Side-chain requirements of a minibinder designed against FlgA

The starting design was an 87-residue minibinder whose strands lay against a largely stranded surface of the flagellar basal body P-ring formation protein FlgA from Sphingomonadales. All structures and changes in binding described here were computed, and none was measured.

Target sequence: MTIIRRALALALLGGAAPLAAQGFENLDRLEGDLIAQLGAGIGEPGGPAAGIDRRLKLAACPARPEFDAPHLNAVAIRCPANGWRIRVPLTRGDAVGAAQAVAAPVVLRGDAVSVVAAGRGFTVSQAGVAQENGAPGERIRVRIDQRKPPIYAEVVAQGEVRISGLN

Starting binder sequence: MKLKIKSVKKIGEDTYTLIGQLIVKDEESNTEIRFFFKVEIDLAEGWAYFYTYEKDENGKWRLSNIKEKSFEELEEIVEEFKKKINQ

Computed backbone of the complex, before any changes:
């Protein structure tokens, strides 16, 4: 019921709003990316409090806009190349607003995880143990070898973290 | 991130086995992480089998997955392989 209600809310958000794209940032895509990043739809706890104001005229970002970690119940979206920045208030979801993770952690301290690195066209992995709780997108410490320091890896999903190949 | 081909062995007329590592340095912990893989290449058929291994709790490598890959999918590895056999 809860997941279905959230999915229905997202479907309602997909209404026939016009898309403004030429020379300006695509606000429909930006909003969709924000919802995906936060893991909650407009008006849902931890999601955007309202849709991005379609009257905004932001110069199209030549790279993907950066989403800052939630801070003071809002997320800043920035384009460093163009210098624009907007703040999107979040629906009061309380403890859901930490970092990019508005959902509960999918990796818990002590969990066995697959530590994944990607080359071009292939992936390789090995076992590790999470040293911290983490939601998708968070960087956490993971121990691969008991005699070495933990490494930092990004949480991808339950049981999976990724290292280094992201840049 | 660094790709190293450790060895190449001919196992048939147009088939080879190569052993390699993907080496990732985590700058924050100053730790190198090494991932072990094997590829069986068939030059005549143009296919490769990509073997991944995981280190168990005793430090021994054991096979975790085998995937059939095209040379286009493994372009970086195939390029390094061709350099190695042409030296």
């Amino acid at each position: 019921m809860t997941i279905i209600r959230r999915a229905l809310a997202l479907a309602l958000l997909g209404g026939a709003a016009p898309l403004a794209a030429q020379g300006f940032e695509n606000l429909d895509r930006l909003e969709g990316d924000l919802i995906a990043q936060l893991g909650a739809g407009i008006g849902e706890p931890g999601g955007p409090a309202a849709g991005i104001d379609r009257r905004l005229k932001l110069a199209a970002c030549p790279a993907r806009p950066e989403f800052d970690a939630p801070h003071l119940n809002a997320v800043a979206i920035r384009c460093p190349a163009n210098g624009w920045r907007i703040r999107v208030p979040l629906t009061r979801g309380d403890a859901v607003g930490a970092a990019q993770a508005v959902a509960a952690p999918v990796v818990l301290r002590g969990d066995a995880v697959s530590v994944v690195a990607a080359g071009r066209g292939f992936t390789v992995s090995q076992a590790g143990v999470a040293q911290e709780n983490g939601a998708p997108g968070e960087r956490i410490r993971v121990r691969i070898d008991q005699r070495k320091p933990p490494i930092y890896a990004e949480v991808v999903a339950q049981g999976e973290v990724r290292i280094s190949g992201l840049n | 991130m660094k790709l190293k081909i450790k060895s190449v062995k001919k196992i048939g007329e147009d088939t080879y086995t190569l052993i390699g590592q993907l080496i990732v340095k985590d700058e924050e912990s100053n730790t190198e992480i090494r991932f072990f893989f094997k590829v069986e290449i068939d030059l005549a058929e143009g296919w490769a089998y990509f073997y991944t291994y995981e280190k168990d709790e005793n430090g021994k490598w054991r096979l975790s997955n085998i995937k059939e890959k095209s040379f286009e999918e493994l372009e970086e590895i195939v390029e390094e392989f061709k350099k190695k056999i042409n030296q």

The binder's Phe35, in its third strand, rested on target Val115, Ala117, Val124, Ser125, Gln126 and Ile163. On one side, binder Leu22, Phe50, Leu74 and Ile77 gathered around target Phe122. On the other, binder Asp26, Thr31 and Ile33 met target Ile151, while binder Glu28 formed a salt bridge with target Arg139. This design served as the initial parent sequence, the best so far, against which a candidate was compared.

The first candidate changed Phe35 to Trp and Glu73, a helix residue that grazed target Arg120 and Gly121, to Lys. Predicted binding was reduced, and the complex could not be modelled reliably. The larger indole may have fitted poorly, or the lysine may have been repelled by Arg120.

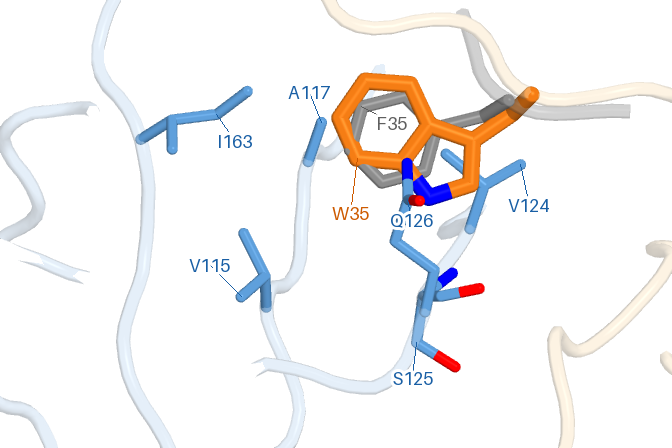
Phe35 to Trp near target Val115, Val124 and Ile163, with the old side chain gray, the new one orange and target residues blue. Dashes in these pictures mark polar contacts in a single prediction; the description keeps to bonds found in a majority of the models.

Phe35 was next changed to Gln, together with Ile77 to Leu at a helix contact with target Phe122. The pair was predicted to be severely damaging and gave no dependable binding geometry. A polar amide would probably cover the valine and isoleucine surface less well than a phenyl ring, although the leucine's effect was not separated.

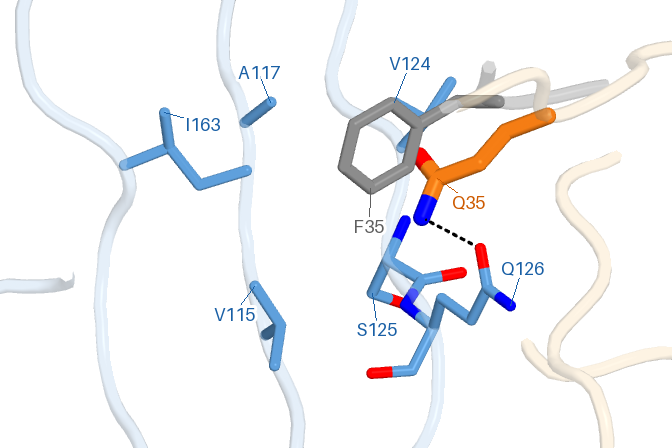
Phe35 to Gln near target Val115, Ala117, Val124 and Ile163.

Another candidate combined Leu3 to Pro, Ser29 to Asp, Thr31 to Val and Glu32 to Leu. Thr31 had rested on target Ile151, whereas Leu3 only brushed target Phe122, Ser29 the Pro149 to Ile151 stretch, and Glu32 Lys148. These edits were expected to reduce affinity greatly. No reliable complex emerged to explain this, though proline may have disturbed the binder's first strand.

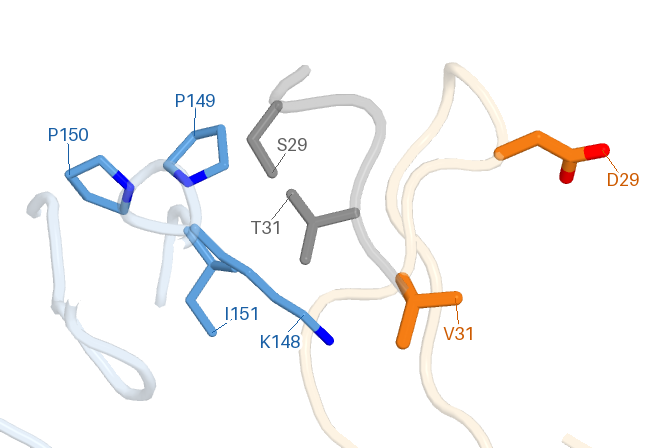
Thr31 to Val and Ser29 to Asp, laid onto the parent's pose near target Lys148, Pro149, Pro150 and Ile151.

Val24 to Ala, Glu28 to Arg, Arg34 to Gln and Phe35 to Tyr were tried together. Besides the Phe35 patch and the Glu28 salt bridge, they involved Val24's contact with target Ile163 and Arg34's backbone hydrogen bond to target Gln126. Predicted binding was reduced, and the binder's placement was uncertain. Lost nonpolar bulk, a hydroxyl in a greasy site and a positive charge facing Arg139 were all plausible causes.

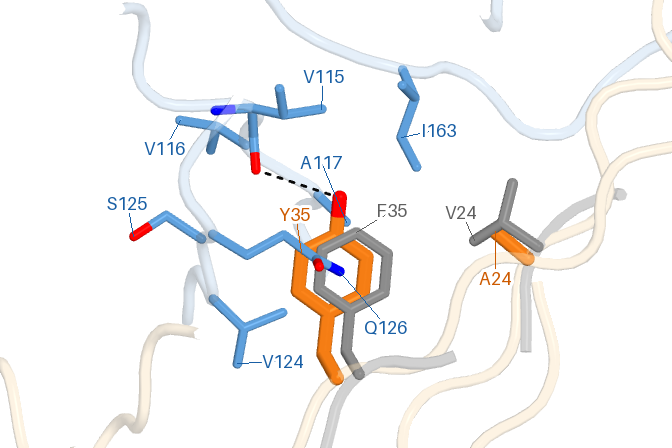
Phe35 to Tyr and Val24 to Ala near target Val115, Val124 and Ile163.

Ile33, which touched target Ile144, Ile151 and Ile163, was changed to Pro, while Phe50, on target Phe122 and Val124, became Tyr. The candidate was predicted to be highly damaging, with no trustworthy model of the complex. Proline might have distorted the strand here, or the tyrosine hydroxyl might have been buried without a partner.

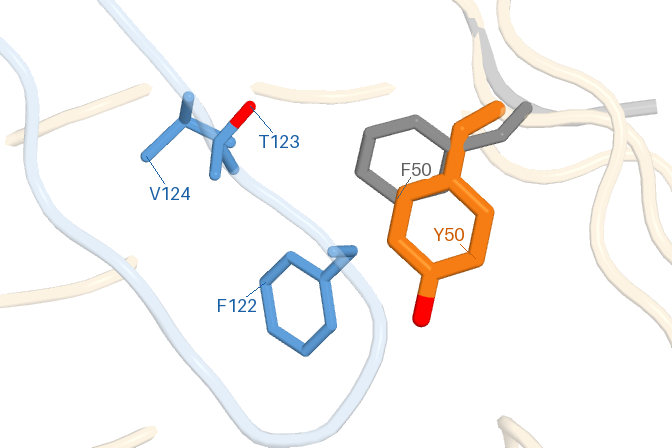
Phe50 to Tyr, laid onto the parent's pose near target Phe122, Thr123 and Val124.

The same isoleucine was then changed to Tyr, with Thr31 to Asn altering its neighbour on target Ile151. Predicted binding was essentially unchanged. Tyr33 lay against target Ile144, Lys148 and Ile151 and hydrogen-bonded to the Pro149 backbone, while Asn31 merely skimmed Pro149. Binder Glu32 gained a backbone hydrogen bond to Lys148, but the Glu28 salt bridge and a hydrogen bond from binder Asp26 to the target Tyr152 backbone disappeared. Gains and losses seemingly balanced.

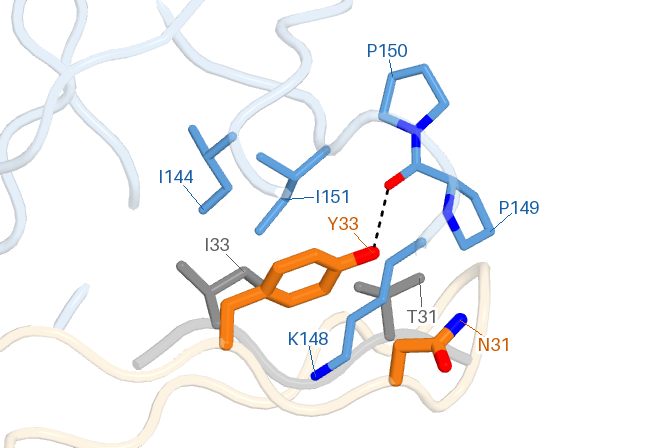
Ile33 to Tyr and Thr31 to Asn, with the old binder laid onto the new pose, near target Ile144, Lys148, Pro149 and Ile151.

Two charges were reversed in Glu28 to Lys and Glu73 to Lys. The former residue had engaged target Arg139 and Tyr152, and the latter had lain near target Arg120. This was expected to reduce affinity. The binding arrangement was unresolved, but repulsion between the lysines and the target's arginines was a reasonable inference.

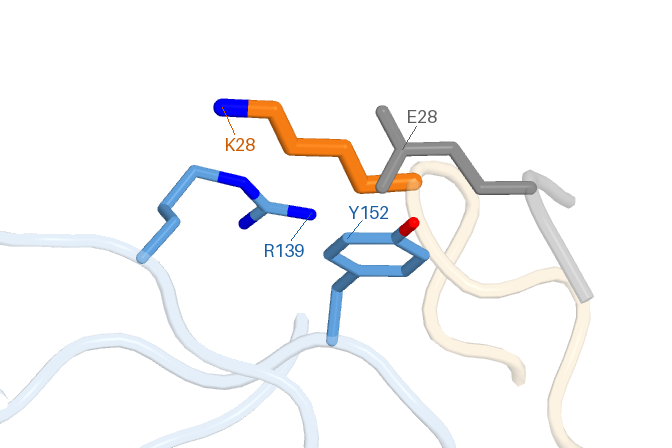
Glu28 to Lys, laid onto the parent's pose near target Arg139 and Tyr152.

Ile33 to Val shortened the side chain among the three target isoleucines, and Tyr53 to Glu replaced a fifth-strand residue that only grazed target Ser125. Predicted binding was improved, and both edits entered the parent sequence. Val33 kept the isoleucine contacts, while Glu53 made a backbone hydrogen bond to Ser125 and leaned on target Gln126. Binder Thr52 also bonded to the Ser125 backbone, and binder Trp61 reached target Ser114 and Ala127. The pair apparently let this edge of the binder settle closer.

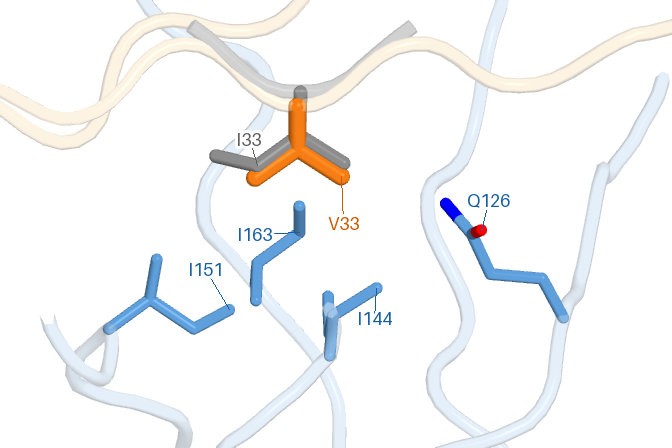
Ile33 to Val near target Gln126, Ile144, Ile151 and Ile163.

Ile41 to Leu and Tyr49 to Leu concerned strand residues with no persistent target contact. They were predicted to be tolerated, leaving binding about the same, and were not adopted. Neither leucine engaged the target, which probably explained the indifference.

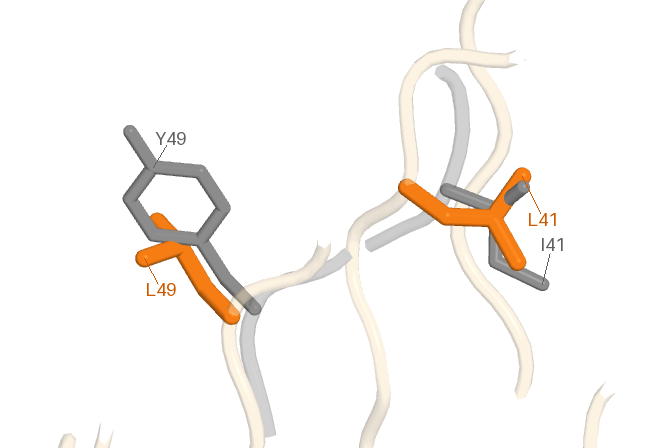
Ile41 to Leu and Tyr49 to Leu, with no target residue close enough to be drawn.

The next candidate carried Val24 to Ile, Phe37 to Trp, Thr52 to Ile and Ile77 to Gln. The old residues had met target Ile163, Val124, the Ser125 backbone and Phe122, respectively. Predicted binding was sharply reduced, and the binder could not be placed with confidence. Added bulk, loss of the threonine hydroxyl or a polar group beside Phe122 could each have contributed.

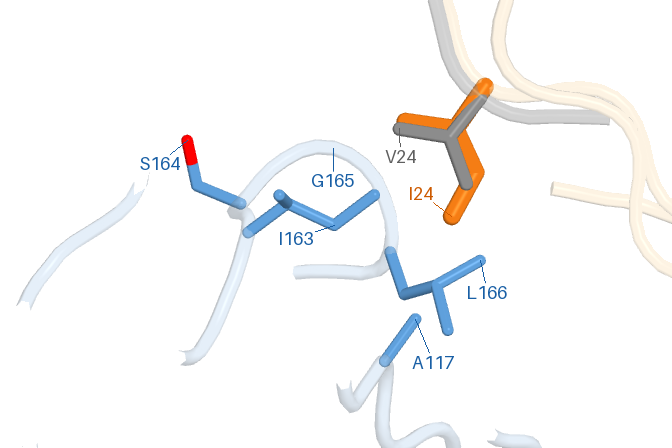
Val24 to Ile near target Ala117, Ile163, Gly165 and Leu166.

Leu3, now without a lasting target contact, was changed to Ile, and Arg34, whose backbone bonded to target Gln126, to Pro. The pair was expected to enhance affinity greatly and was carried forward. Ile3 stayed clear of the target, and Pro34 kept the hydrogen bond, presumably through its carbonyl, since proline has no amide hydrogen. Binder Trp61 gained contact with target Ser125, and binder Glu73 formed a backbone-to-backbone bond with target Gly121, although binder Phe37 left Val124 and Glu53 left Gln126. Proline may have fixed a favorable local shape, but neither edit was tested alone.

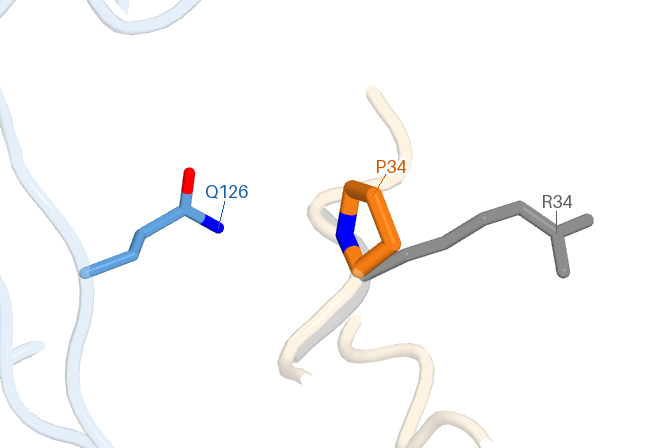
Arg34 to Pro beside target Gln126.

Leu22 to Gly, Phe50 to Val and Ile77 to Val all shrank side chains resting on target Phe122. They were accompanied by Glu54 to Gln, at a marginal contact with target Ser125. Predicted binding was greatly reduced. Gly22 no longer held the target, although both valines still reached Phe122 and Gln54 remained peripheral. Binder Met1 and Phe37 came into contact with Phe122, while contacts with target Lys148 and Ile144 were lost, suggesting that hollowing out the cluster had shifted the interface.

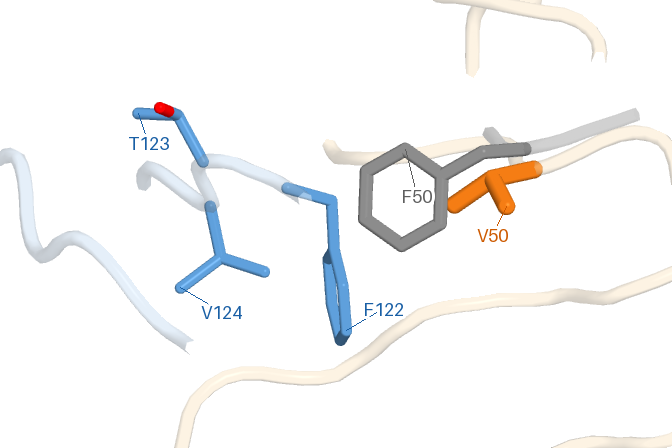
Phe50 to Val near target Phe122, Thr123 and Val124.

Thr31, by then against target Lys148 and Ile151, was changed to Val, alongside Thr52 to Ser at a loop contact with target Val124. The combination was predicted to be damaging. Yet Val31 added target Pro149 to its contacts, and Ser52 kept Val124 while bonding to the target Thr123 backbone. Binder Glu76 lost a hydrogen bond to the target Arg120 backbone, but the contacts offered no clear explanation overall.

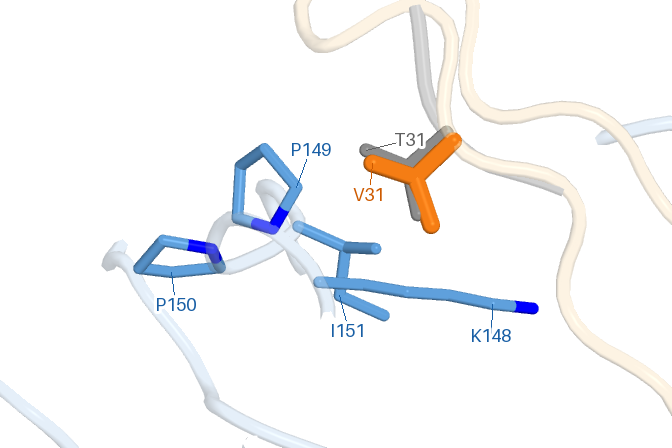
Thr31 to Val, with the old binder laid onto the new pose, near target Lys148, Pro149 and Ile151.

Phe36 to Tyr altered a residue that just brushed target Val124, and Glu45 to Lys a loop residue with no regular target contact. These edits were expected to reduce affinity. Neither new side chain engaged the target, and binder Met1 gained contact with target Gly119, so the interface did not account for the result.

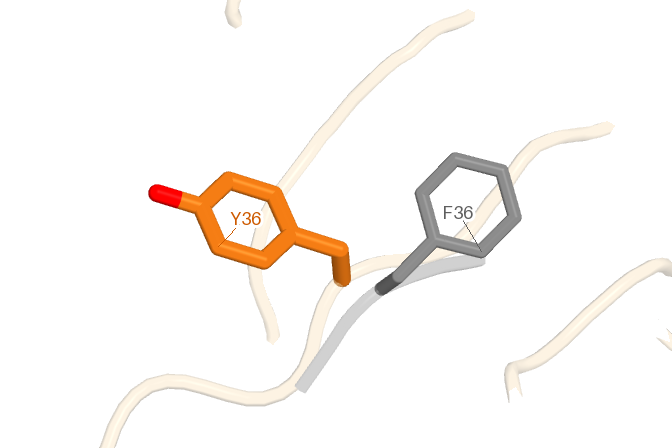
Phe36 to Tyr, with no target residue close enough to be drawn.

Met1, then lying on target Leu166, became Leu, and Glu32, with its backbone bond to target Lys148, became Tyr. Predicted binding was reduced. Both interactions survived, but binder Val33 lost target Ile144 and Ile151, and Glu73 lost its bond to Gly121. These losses may have outweighed new contacts between binder Ile3 and target Phe122 and between binder Phe50 and target Val124.

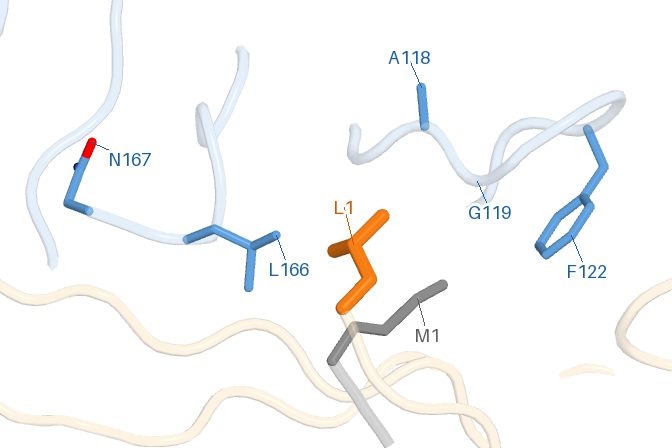
Met1 to Leu near target Ala118, Phe122 and Leu166.

Thr31 to Val, at the Lys148 and Ile151 contact, was tried again with Thr17 to Glu, Tyr49 to Leu and Ile66 to Ala, none of whose old residues steadily touched the target. The set was predicted to be advantageous and became the parent sequence. Val31 again added Pro149, while the other three stayed off the interface. Binder Val24 reached target Leu166, Val33 reached Gln126 and Phe50 regained Val124, although the Glu32 and Glu76 hydrogen bonds and Ile77's contact with Phe122 were lost. Because Val31 had also appeared in less successful candidates, the benefit probably depended on the accompanying edits.

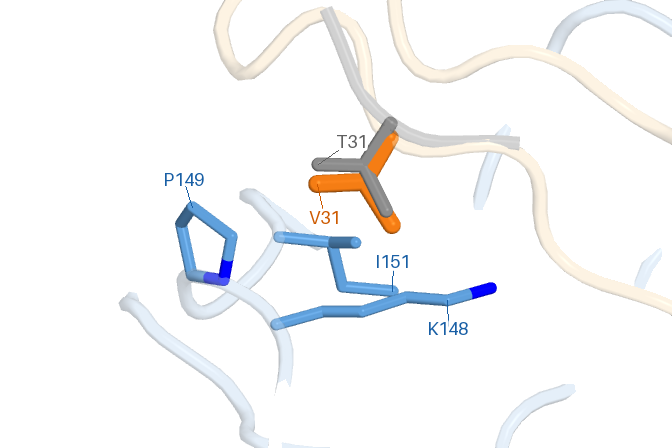
Thr31 to Val near target Lys148, Pro149 and Ile151.

Leu22 to His, Val31 to Ser, Glu54 to Phe and Glu73 to Gln were then combined. Leu22 had covered target Phe122 and Val124, Val31 had met Lys148, Pro149 and Ile151, Glu54 had grazed Ser125, and Glu73 had bonded to Gly121. A large reduction in affinity was predicted. His22 kept its neighbours and added a hydrogen bond to the target Ala118 backbone, and Phe54 remained marginal. However, Ser31 lost its hold on the target and Gln73 lost the Gly121 bond, so loosening at both flanks was a likely cause.

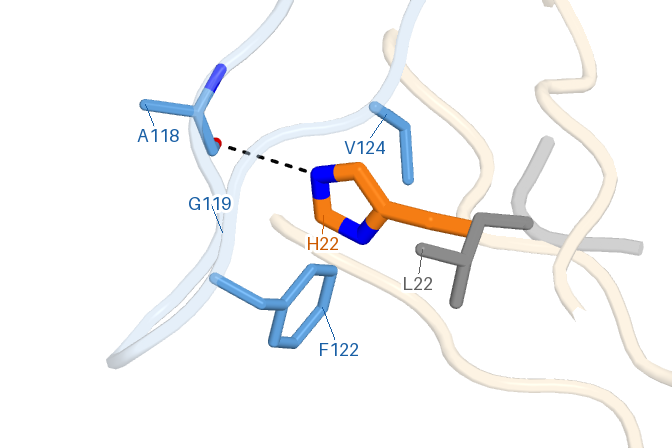
Leu22 to His near target Ala118, Gly119, Phe122 and Val124.

The best design overall therefore carried Leu3 to Ile, Thr17 to Glu, Thr31 to Val, Ile33 to Val, Arg34 to Pro, Tyr49 to Leu, Tyr53 to Glu and Ile66 to Ala. Its predicted binding was greatly improved over the start, and its interface was modelled with confidence.

Final binder sequence: MKIKIKSVKKIGEDTYELIGQLIVKDEESNVEVPFFFKVEIDLAEGWALFYTEEKDENGKWRLSNAKEKSFEELEEIVEEFKKKINQ

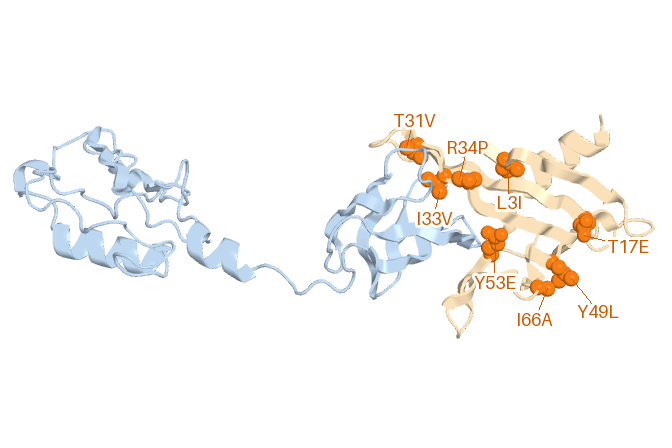
The whole final complex, with the target pale blue, the binder pale orange and side chains differing from the start shown as orange spheres.

Taken together, the predictions favored a nonpolar centre, with binder Phe35 over target Val115, Ala117, Val124 and Ile163, and binder Leu22, Phe50 and Leu74 around target Phe122. They favored compact aliphatic side chains at binder positions 24, 31 and 33, facing target Ile163, Leu166 and Ile151, with proline accommodated at 34. At the rim, the preferred design placed binder Glu28 and Glu75 opposite target Arg139 and Arg120, laid Trp61 across target Ser114 and Ser125 to Ala127, and made backbone hydrogen bonds from Glu53 to Ser125 and from Glu73 to Gly121. The predictions disfavored candidates that replaced Phe35, shrank the Phe122 cluster or made it polar, put positive charges near the target's arginines, or introduced proline at 3 or 33. Since every candidate carried several edits, these preferences remained inferences from combinations.